# Side chains at the interface of a minibinder and a PAS domain

A binder for this site on a PAS domain-containing protein from Glycomyces faced a mixed chemical problem. The target's strands presented nonpolar side chains, while the surrounding loops and a helix offered charges and backbone groups. Burying the first kind of surface had to be reconciled with finding hydrogen-bond partners for the second.

The target sequence: MTASADACLLLAADTRIVAVSRAARQVLGFGPEVAFAMPRFLDAGIRFLDFTAGAHPLVDSELARLAPVQALQTDGLERSLMRIEHRGVHRTFDVTASPLHSPPRLDAVGSLVFLNPIGPT

The starting 89-residue minibinder: MREAQLRRYAQIVEIYDEFADEADGGRLKVRIELAVSSEGPRYHLTATLIDPGGAPYTEEVTIPDNPDFLPALRAALRSFLRAARRRRR

Backbone model:
């Protein structure tokens, strides 16, 4: 039986990965060092792809629209599709990202992210 | 403090991991959003359990944004999984 829960991670306001669930480490290809190193989400070695047959790497404007990043900028619930390459296999996720606050602060202190795998392995 | 509050929220990921193993072959999805109501800031939790071959089961609950948020989240997820298991019968 594979892991039964969606992958979950928490980003800081500067997009650093602060916490990563077991499922998220598996699907994103993270080792245990990720929680110590706290790389930025877009610099963590994830290979983001477009949805064309050529599966090209995303450009910066496309990366900025990914829900985990966009939720911190819009300060609102964001949802996007996300395609990655991991171990030579393309995977697609339905991603939701919720900004989290520390009242009375107006800006988000973090983004709580869920990745729901969809489509084939 | 921003860093202290972020560490508090990192416990959400730990709580999620705790209940992921208790989904008993189903897929647990959790969504949390902050909303403001006439009674103050609240978190809207949406939990969905998707059984292999069964219809999804979803509940929504509101948890106040106060120091009891994390225990309340844990209690809400435990209650949700109990309800979901009863509906499998």
């Amino acid at each position: 039986m594979t892991a039964s829960a969606d992958a979950c991670l928490l980003l800081a306001a500067d997009t650093r990965i602060v916490a990563v669930s077991r499922a998220a480490r598996q699907v994103l290809g993270f080792g245990p060092e990720v929680a110590f190193a706290m790389p930025r989400f877009l610099d963590a070695g994830i290979r983001f792809l477009d949805f064309t047959a050529g599966a090209h790497p995303l450009v910066d404007s496309e990366l900025a629209r990914l829900a985990p990043v966009q939720a911190l900028q819009t300060d609102g619930l964001e949802r996007s599709l996300m395609r990655i390459e991991h171990r030579g296999v393309h995977r697609t996720f339905d991603v939701t990202a919720s900004p989290l606050h520390s009242p009375p602060r107006l800006d988000a202190v973090g983004s709580l992210v869920f990745l729901n795998p969809i489509g084939p392995t | 403090m921003r860093e202290a509050q972020l560490r508090r929220y990192a416990q959400i990921v730990e709580i999620y991991d705790e209940f992921a193993d208790e989904a008993d072959g189903g897929r647990l999805k959790v969504r949390i959003e902050l909303a403001v109501s006439s009674e103050g800031p609240r978190y809207h939790l949406t939990a969905t359990l998707i059984d292999p071959g069964g219809a999804p089961y979803t509940e929504e609950v509101t948890i106040p944004d106060n120091p009891d948020f994390l225990p309340a989240l844990r209690a809400a997820l435990r209650s949700f999984l109990r309800a979901a298991r009863r509906r499998r019968r």

Every structure, and every gain, loss or tie described here, was computed rather than measured. Each variant was made from the working design, the best one up to that point, and compared with it. Mutated residues always belong to the binder.

## The binder's first helix and first strand

The first variant had glutamate in place of Tyr9, glycine in place of Ala23, isoleucine in place of Arg27 and serine in place of Glu33. Its predicted affinity fell sharply, and no reliable pose emerged. Tyr9, on the first helix, had packed against the target's Leu100, His101 and Val109 and hydrogen-bonded to the His101 backbone. Arg27, on the first strand, had formed a salt bridge with the target's Asp6 and a hydrogen bond with Asn116. Losing either could have mattered.

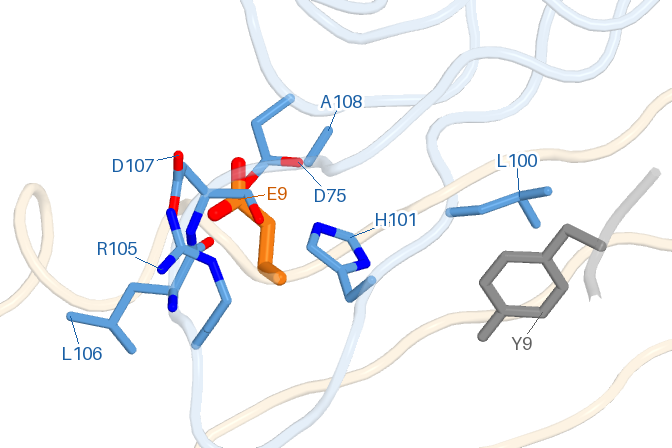
Glutamate in place of Tyr9, laid onto the earlier pose near the target's Leu100 and His101, with the old side chain gray, the new one orange and target residues blue. Here and below, any dashes link polar atoms that lie close in one sampled model; the text follows the consensus of the predictions, so the two can differ.

With valine in place of Ala35, computed affinity held steady. Neither residue made a lasting target contact from this strand position, and the small rearrangements elsewhere brought no net benefit. The working design was kept.

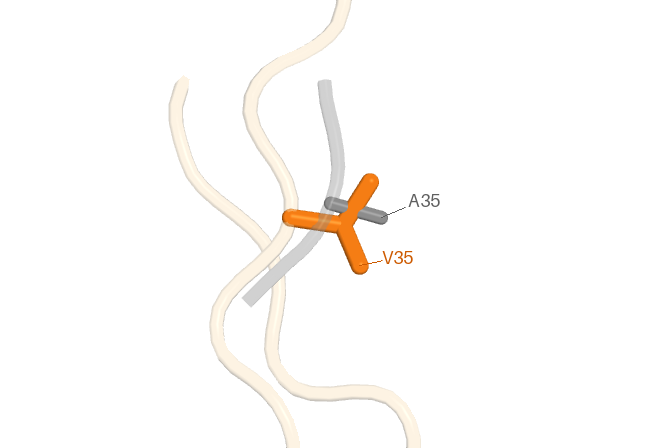
Valine in place of Ala35, with the old binder laid onto the new pose and no target residue close enough to draw.

With lysine in place of Ile12 and threonine in place of Arg27, predicted affinity declined steeply, leaving no dependable pose. Ile12 had rested on the target's Leu112, a poor neighbour for a charge, while threonine lacked the reach and charge that Arg27 had offered Asp6.

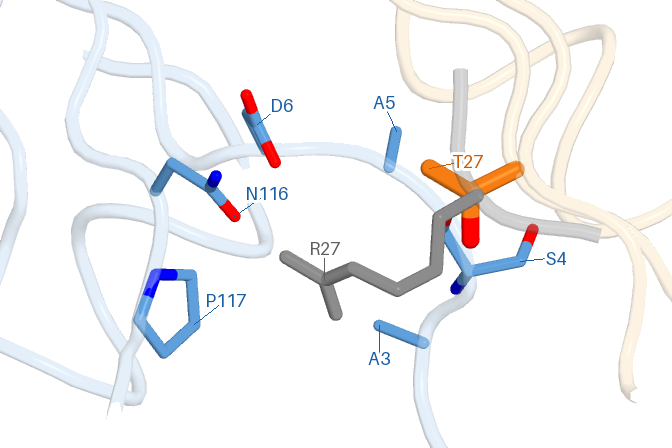
Threonine in place of Arg27, laid onto the earlier pose near the target's Asp6 and Asn116.

For serine in place of Tyr9 and tyrosine in place of Asp17, modelled affinity fell far below the working design's, and the binder's placement became uncertain. Asp17 had engaged the target's Arg22 through a salt bridge and hydrogen bonds. A neutral ring could not supply that charge pairing, but Tyr9 was lost at the same time.

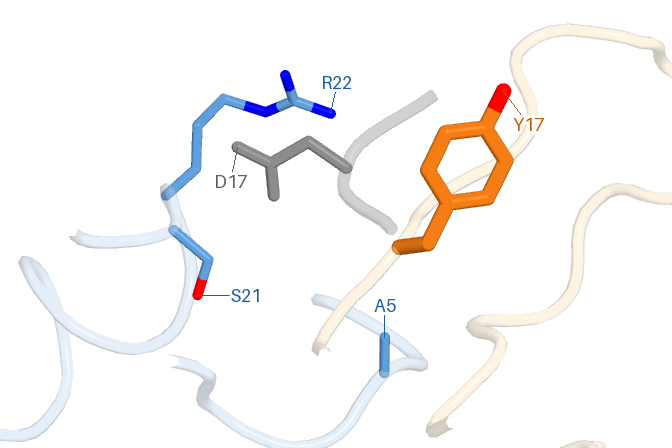
Tyrosine in place of Asp17, laid onto the earlier pose near the target's Ser21 and Arg22.

With leucine in place of Val13 and threonine in place of Arg27, predicted affinity went down a long way, with no trustworthy pose. Val13 had nestled among the target's Cys8, Leu9, Ala19, Val20 and Ser21. Leucine may have crowded that space, although the Arg27 mutation could equally have been responsible.

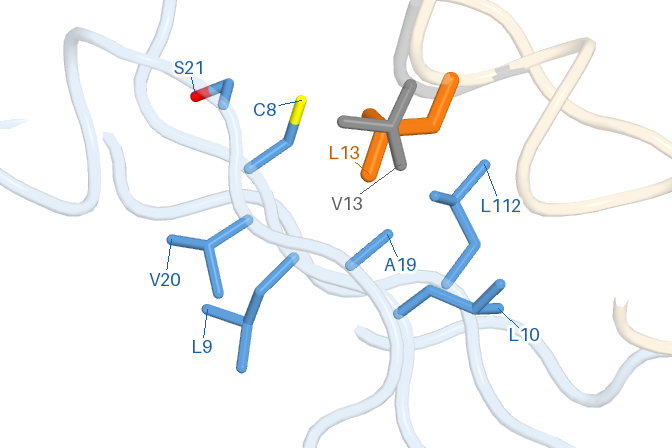
Leucine in place of Val13, near the target's Cys8, Ala19 and Val20.

The next variant had glutamine in place of both Arg2 and Glu33, threonine in place of Tyr9 and phenylalanine in place of Arg31. Computed affinity declined severely, and the complex could not be modelled with confidence. Arg2 had paired with the target's Asp107, and threonine was probably too short to span the surface that Tyr9 had covered.

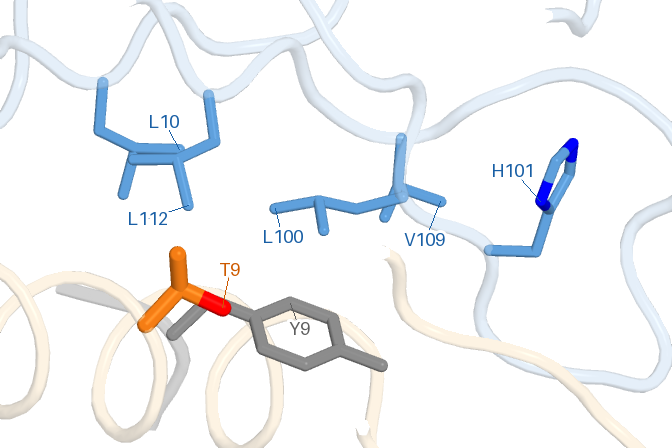
Threonine in place of Tyr9, near the target's Leu100, His101 and Val109.

For arginine in place of Leu6, glutamine in place of both Gly26 and Val30, and glutamate in place of Tyr43, predicted affinity fell heavily. No reliable pose remained. Leu6 had packed on the target's Leu10, Ala12 and Val18, Val30 on its Phe114, and Tyr43 on its Leu100. Polar groups would be costly to bury against any of these.

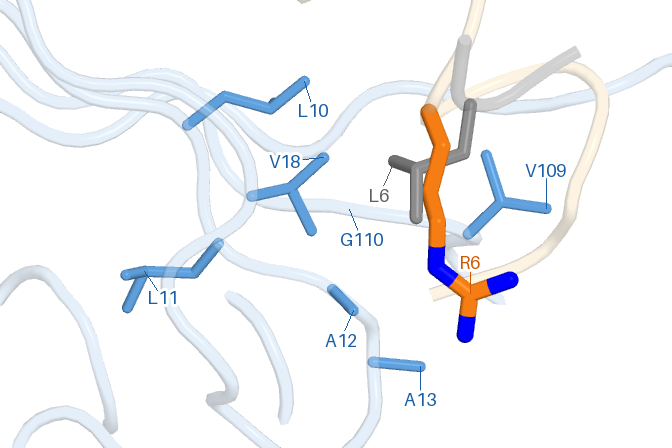
Arginine in place of Leu6, laid onto the earlier pose near the target's Leu10, Ala12 and Val18.

With leucine in place of Lys29 and glutamate in place of Arg31, expected affinity went down sharply and the pose was unresolved. Lys29 had lain against the target's Asp6, whereas Arg31 had no steady partner. Removing two positive charges and adding a negative one may have disfavoured the strand's approach to that aspartate.

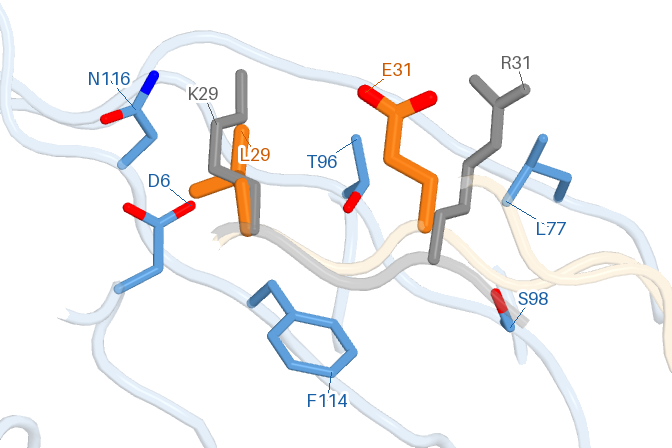
Leucine in place of Lys29 and glutamate in place of Arg31, laid onto the earlier pose near the target's Asp6 and Phe114.

## The target's Pro103 loop

One variant combined tyrosine in place of Gln5, valine in place of Leu34, arginine in place of Ala72 and alanine in place of Ser79. Predicted affinity improved, and this became the working design. Gln5 had packed on the target's Ser102, and tyrosine also reached Pro103, whose ring is a natural partner for an aromatic face. Position 34 exchanged the target's His101 for Phe114, while positions 72 and 79, on the second helix, made no steady target contact. No single mutation could be credited.

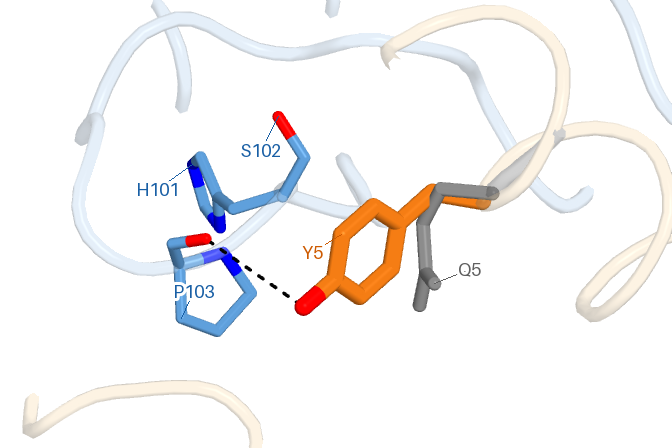
Tyrosine in place of Gln5, beside the target's His101, Ser102 and Pro103.

## The middle of the binder's first helix

For glutamine in place of Arg2, arginine in place of Val13, alanine in place of Asp24 and lysine in place of Arg31, modelled affinity fell steeply, without a credible pose. Arginine seemed ill suited to the close quarters that Val13 had occupied by the target's Ala19 and Val20. In this working design, Asp24 had also hydrogen-bonded to the target's Ser4, and Arg31 had paired with its Asp6.

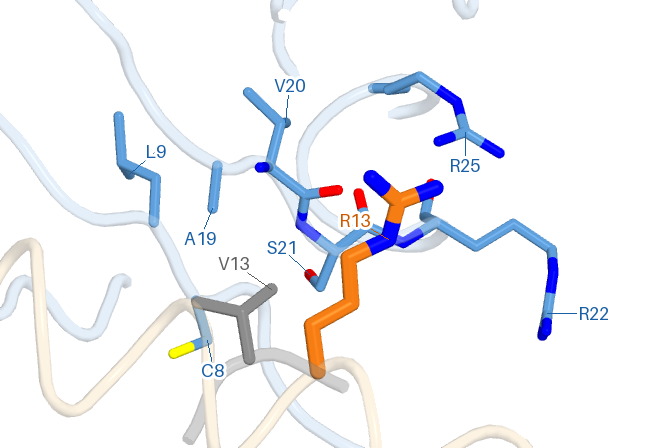
Arginine in place of Val13, laid onto the earlier pose near the target's Ala19, Val20 and Ser21.

With valine in place of Tyr9 as the only mutation, predicted affinity went down drastically and the binder lost its defined placement. Valine was nonpolar but had neither the ring that packed on the target's Leu100 and His101 nor a hydroxyl for the His101 backbone. The loss of Tyr9 alone might therefore have explained the earlier variants that lacked it.

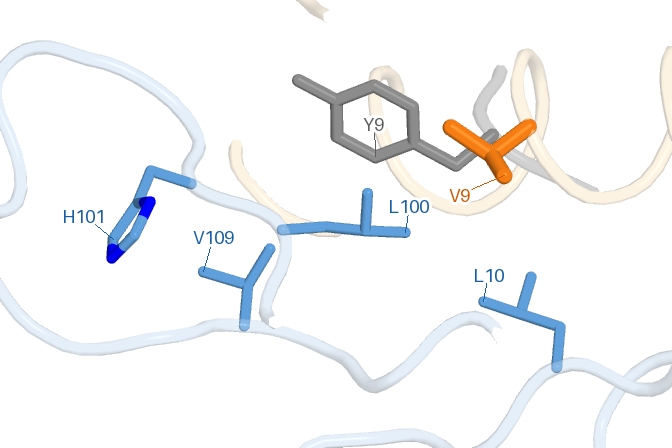
Valine in place of Tyr9, near the target's Leu10, Leu100, His101 and Val109.

With leucine in place of Tyr16, computed affinity improved, and the mutation was carried forward. Tyrosine had touched the target's Ala5, Asp6, Cys8 and Phe114 and hydrogen-bonded to the Asp6 backbone. Leucine kept only Phe114, but the pose shifted: the binder's Arg27 gained a hydrogen bond to the target's Asn116, and Lys29 reached Phe114, while Ile12 and Val13 lost some packing. A smaller nonpolar side chain may have let the binder settle more favourably despite the lost contacts.

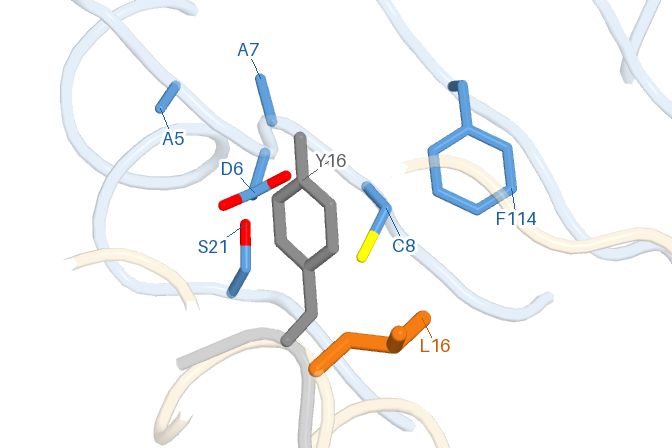
Leucine in place of Tyr16, near the target's Asp6, Cys8 and Phe114.

## Around the target's Phe114 and Arg22

For glutamine in place of Lys29 and glutamate in place of Val36, predicted affinity rose, and both mutations joined the working design. Glutamine kept the contact with the target's Phe114. At the far end of the strand, valine had only grazed the target's Pro103 loop, whereas the longer glutamate packed on Pro103. Tyr9 also regained packing on the target's His101, though other small contacts disappeared. Either mutation could have supplied the gain.

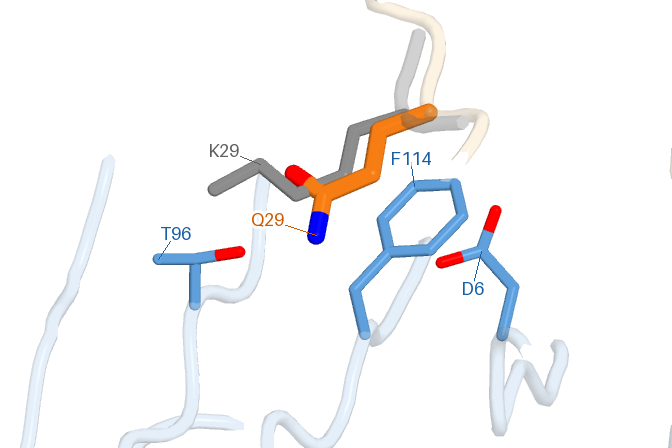
Glutamine in place of Lys29, near the target's Asp6, Thr96 and Phe114.

With glutamate in place of each of Leu16, Asp21 and Gln29, and leucine in place of Ile32, modelled affinity went down greatly. In the shifted pose, positions 16 and 29 both left the target's Phe114, position 21 lost its salt bridge to Arg22, and position 32 left Leu100 and Leu112. Tyr9 also lost its hydrogen bond to the target's His101. Carboxylates plausibly made poor cover for Phe114, especially with the target's Asp6 nearby.

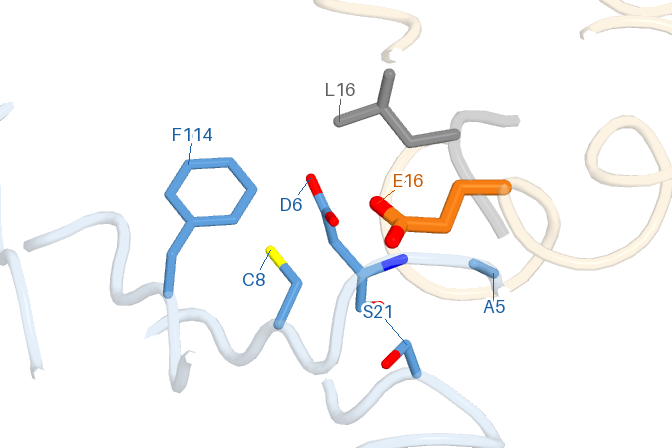
Glutamate in place of Leu16, near the target's Asp6, Ser21 and Phe114.

With valine in place of both Tyr9 and Ala10, tryptophan in place of Asp17 and leucine in place of Gly25, predicted affinity declined sharply, and no convincing pose appeared. Tryptophan could not replace the salt bridge to the target's Arg22, but valine at position 9 had already been enough to unsettle an earlier design.

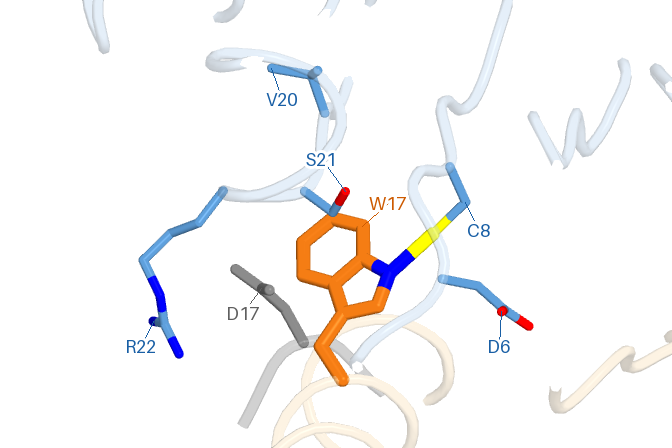
Tryptophan in place of Asp17, near the target's Ser21 and Arg22.

For isoleucine in place of Val30, computed affinity stayed level, and valine was retained. Both residues merely brushed the target's Leu112 and Phe114, so the extra carbon apparently found little to bury.

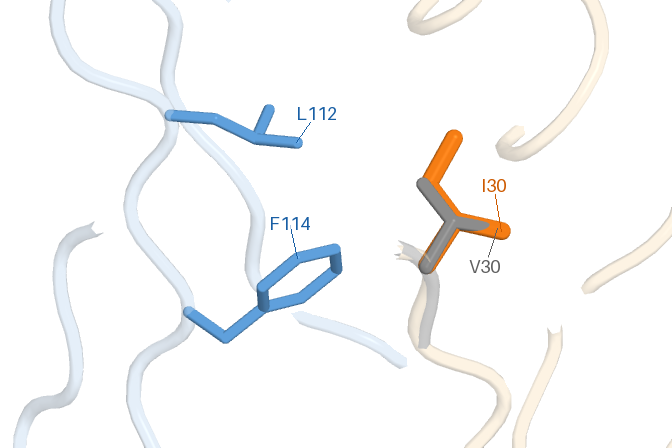
Isoleucine in place of Val30, near the target's Leu112 and Phe114.

## The binder's scaffold and the interface rim

With phenylalanine in place of Tyr43 and tyrosine in place of Phe69, predicted affinity went down. Neither position, on the second strand and second helix respectively, had a steady target partner before or after. The contacts did not explain the loss.

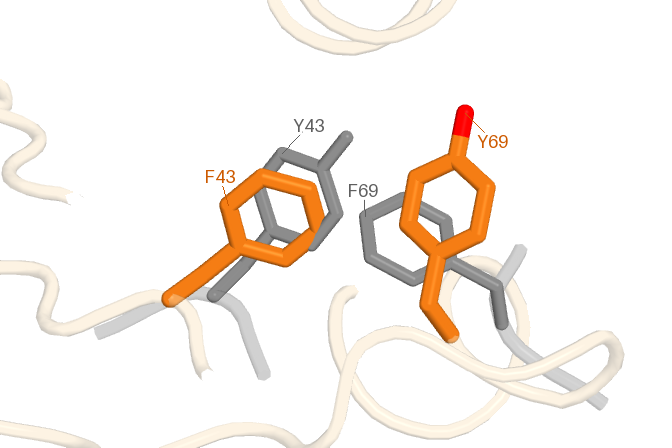
Phenylalanine in place of Tyr43 and tyrosine in place of Phe69, with no target residue close enough to draw.

With isoleucine in place of Leu6, serine in place of Tyr9, tyrosine in place of Asp17 and methionine in place of Ile32, expected affinity declined steeply, with no secure pose. The mutations at positions 9 and 17 again removed side chains that had engaged the target's His101 and Arg22, obscuring any effect of the two milder ones.

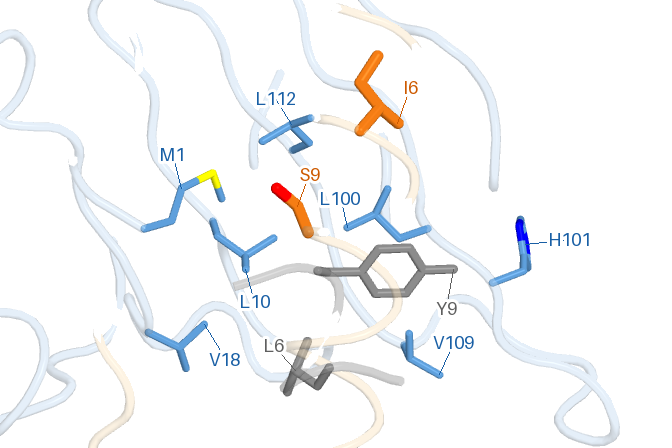
Serine in place of Tyr9 and isoleucine in place of Leu6, near the target's Leu10, Val18, Leu100 and His101.

For glutamine in place of Tyr5 and valine in place of Glu36, both returns to the starting residues, predicted affinity fell. Glutamine hydrogen-bonded to the target's Ser102 but no longer reached Pro103, while valine still packed on that proline. Tyr9 also lost its packing on the target's His101. The result supported keeping Tyr5 and Glu36 without separating their contributions.

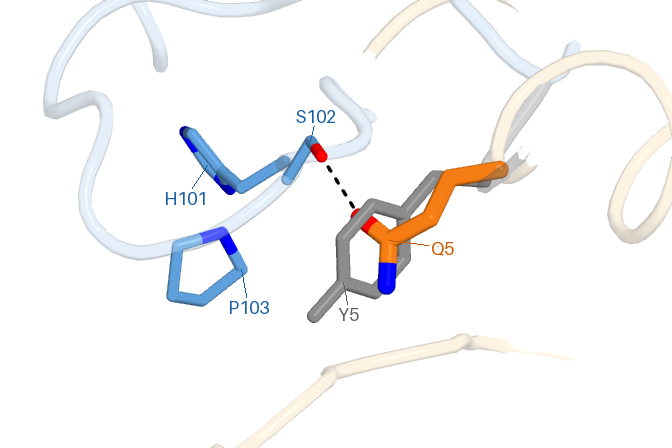
Glutamine in place of Tyr5, beside the target's His101, Ser102 and Pro103.

## What the target asks of a binder

The best design overall carried Tyr5, Leu16, Gln29, Val34, Glu36, Arg72 and Ala79. It had a confidently modelled interface and far better predicted affinity than the starting design.

Its sequence: MREAYLRRYAQIVEILDEFADEADGGRLQVRIEVAESSEGPRYHLTATLIDPGGAPYTEEVTIPDNPDFLPRLRAALRAFLRAARRRRR

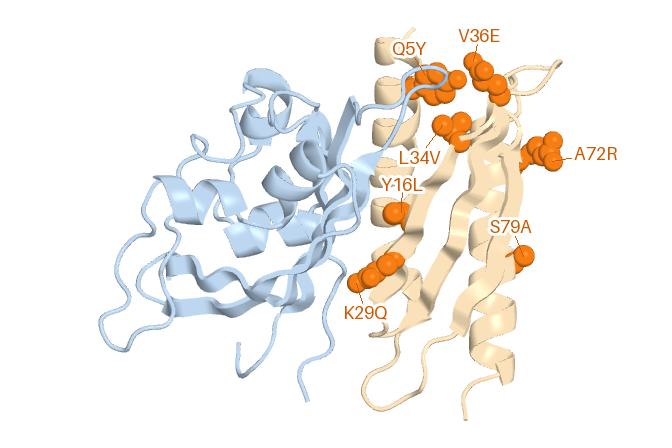
The final complex, with the target pale blue, the binder pale orange and the side chains that differ from the start as orange spheres.

The clearest evidence came from single mutations. The predictions favoured tyrosine at binder position 9, packed on the target's Leu10, Leu100 and His101 and hydrogen-bonded to the His101 backbone. At position 16 they preferred leucine to tyrosine against the target's Phe114.

Less certainly, because these positions changed only in combinations, they favoured compact Val13 by the target's Cys8 and Ala19, Ile32 on its Leu100 and Leu112, and neutral Gln29 on its Phe114. Around the rim, they favoured aspartates at binder positions 17 and 21 for the target's Arg22, Arg27 for its Asp6 and Asn116, and Tyr5 and Glu36 against its Pro103.

The predictions argued against shrinking Tyr9, placing charges on the nonpolar centre of the site, or removing the charged partners at its edge. Slightly larger side chains at binder positions 30 and 35 offered no predicted gain.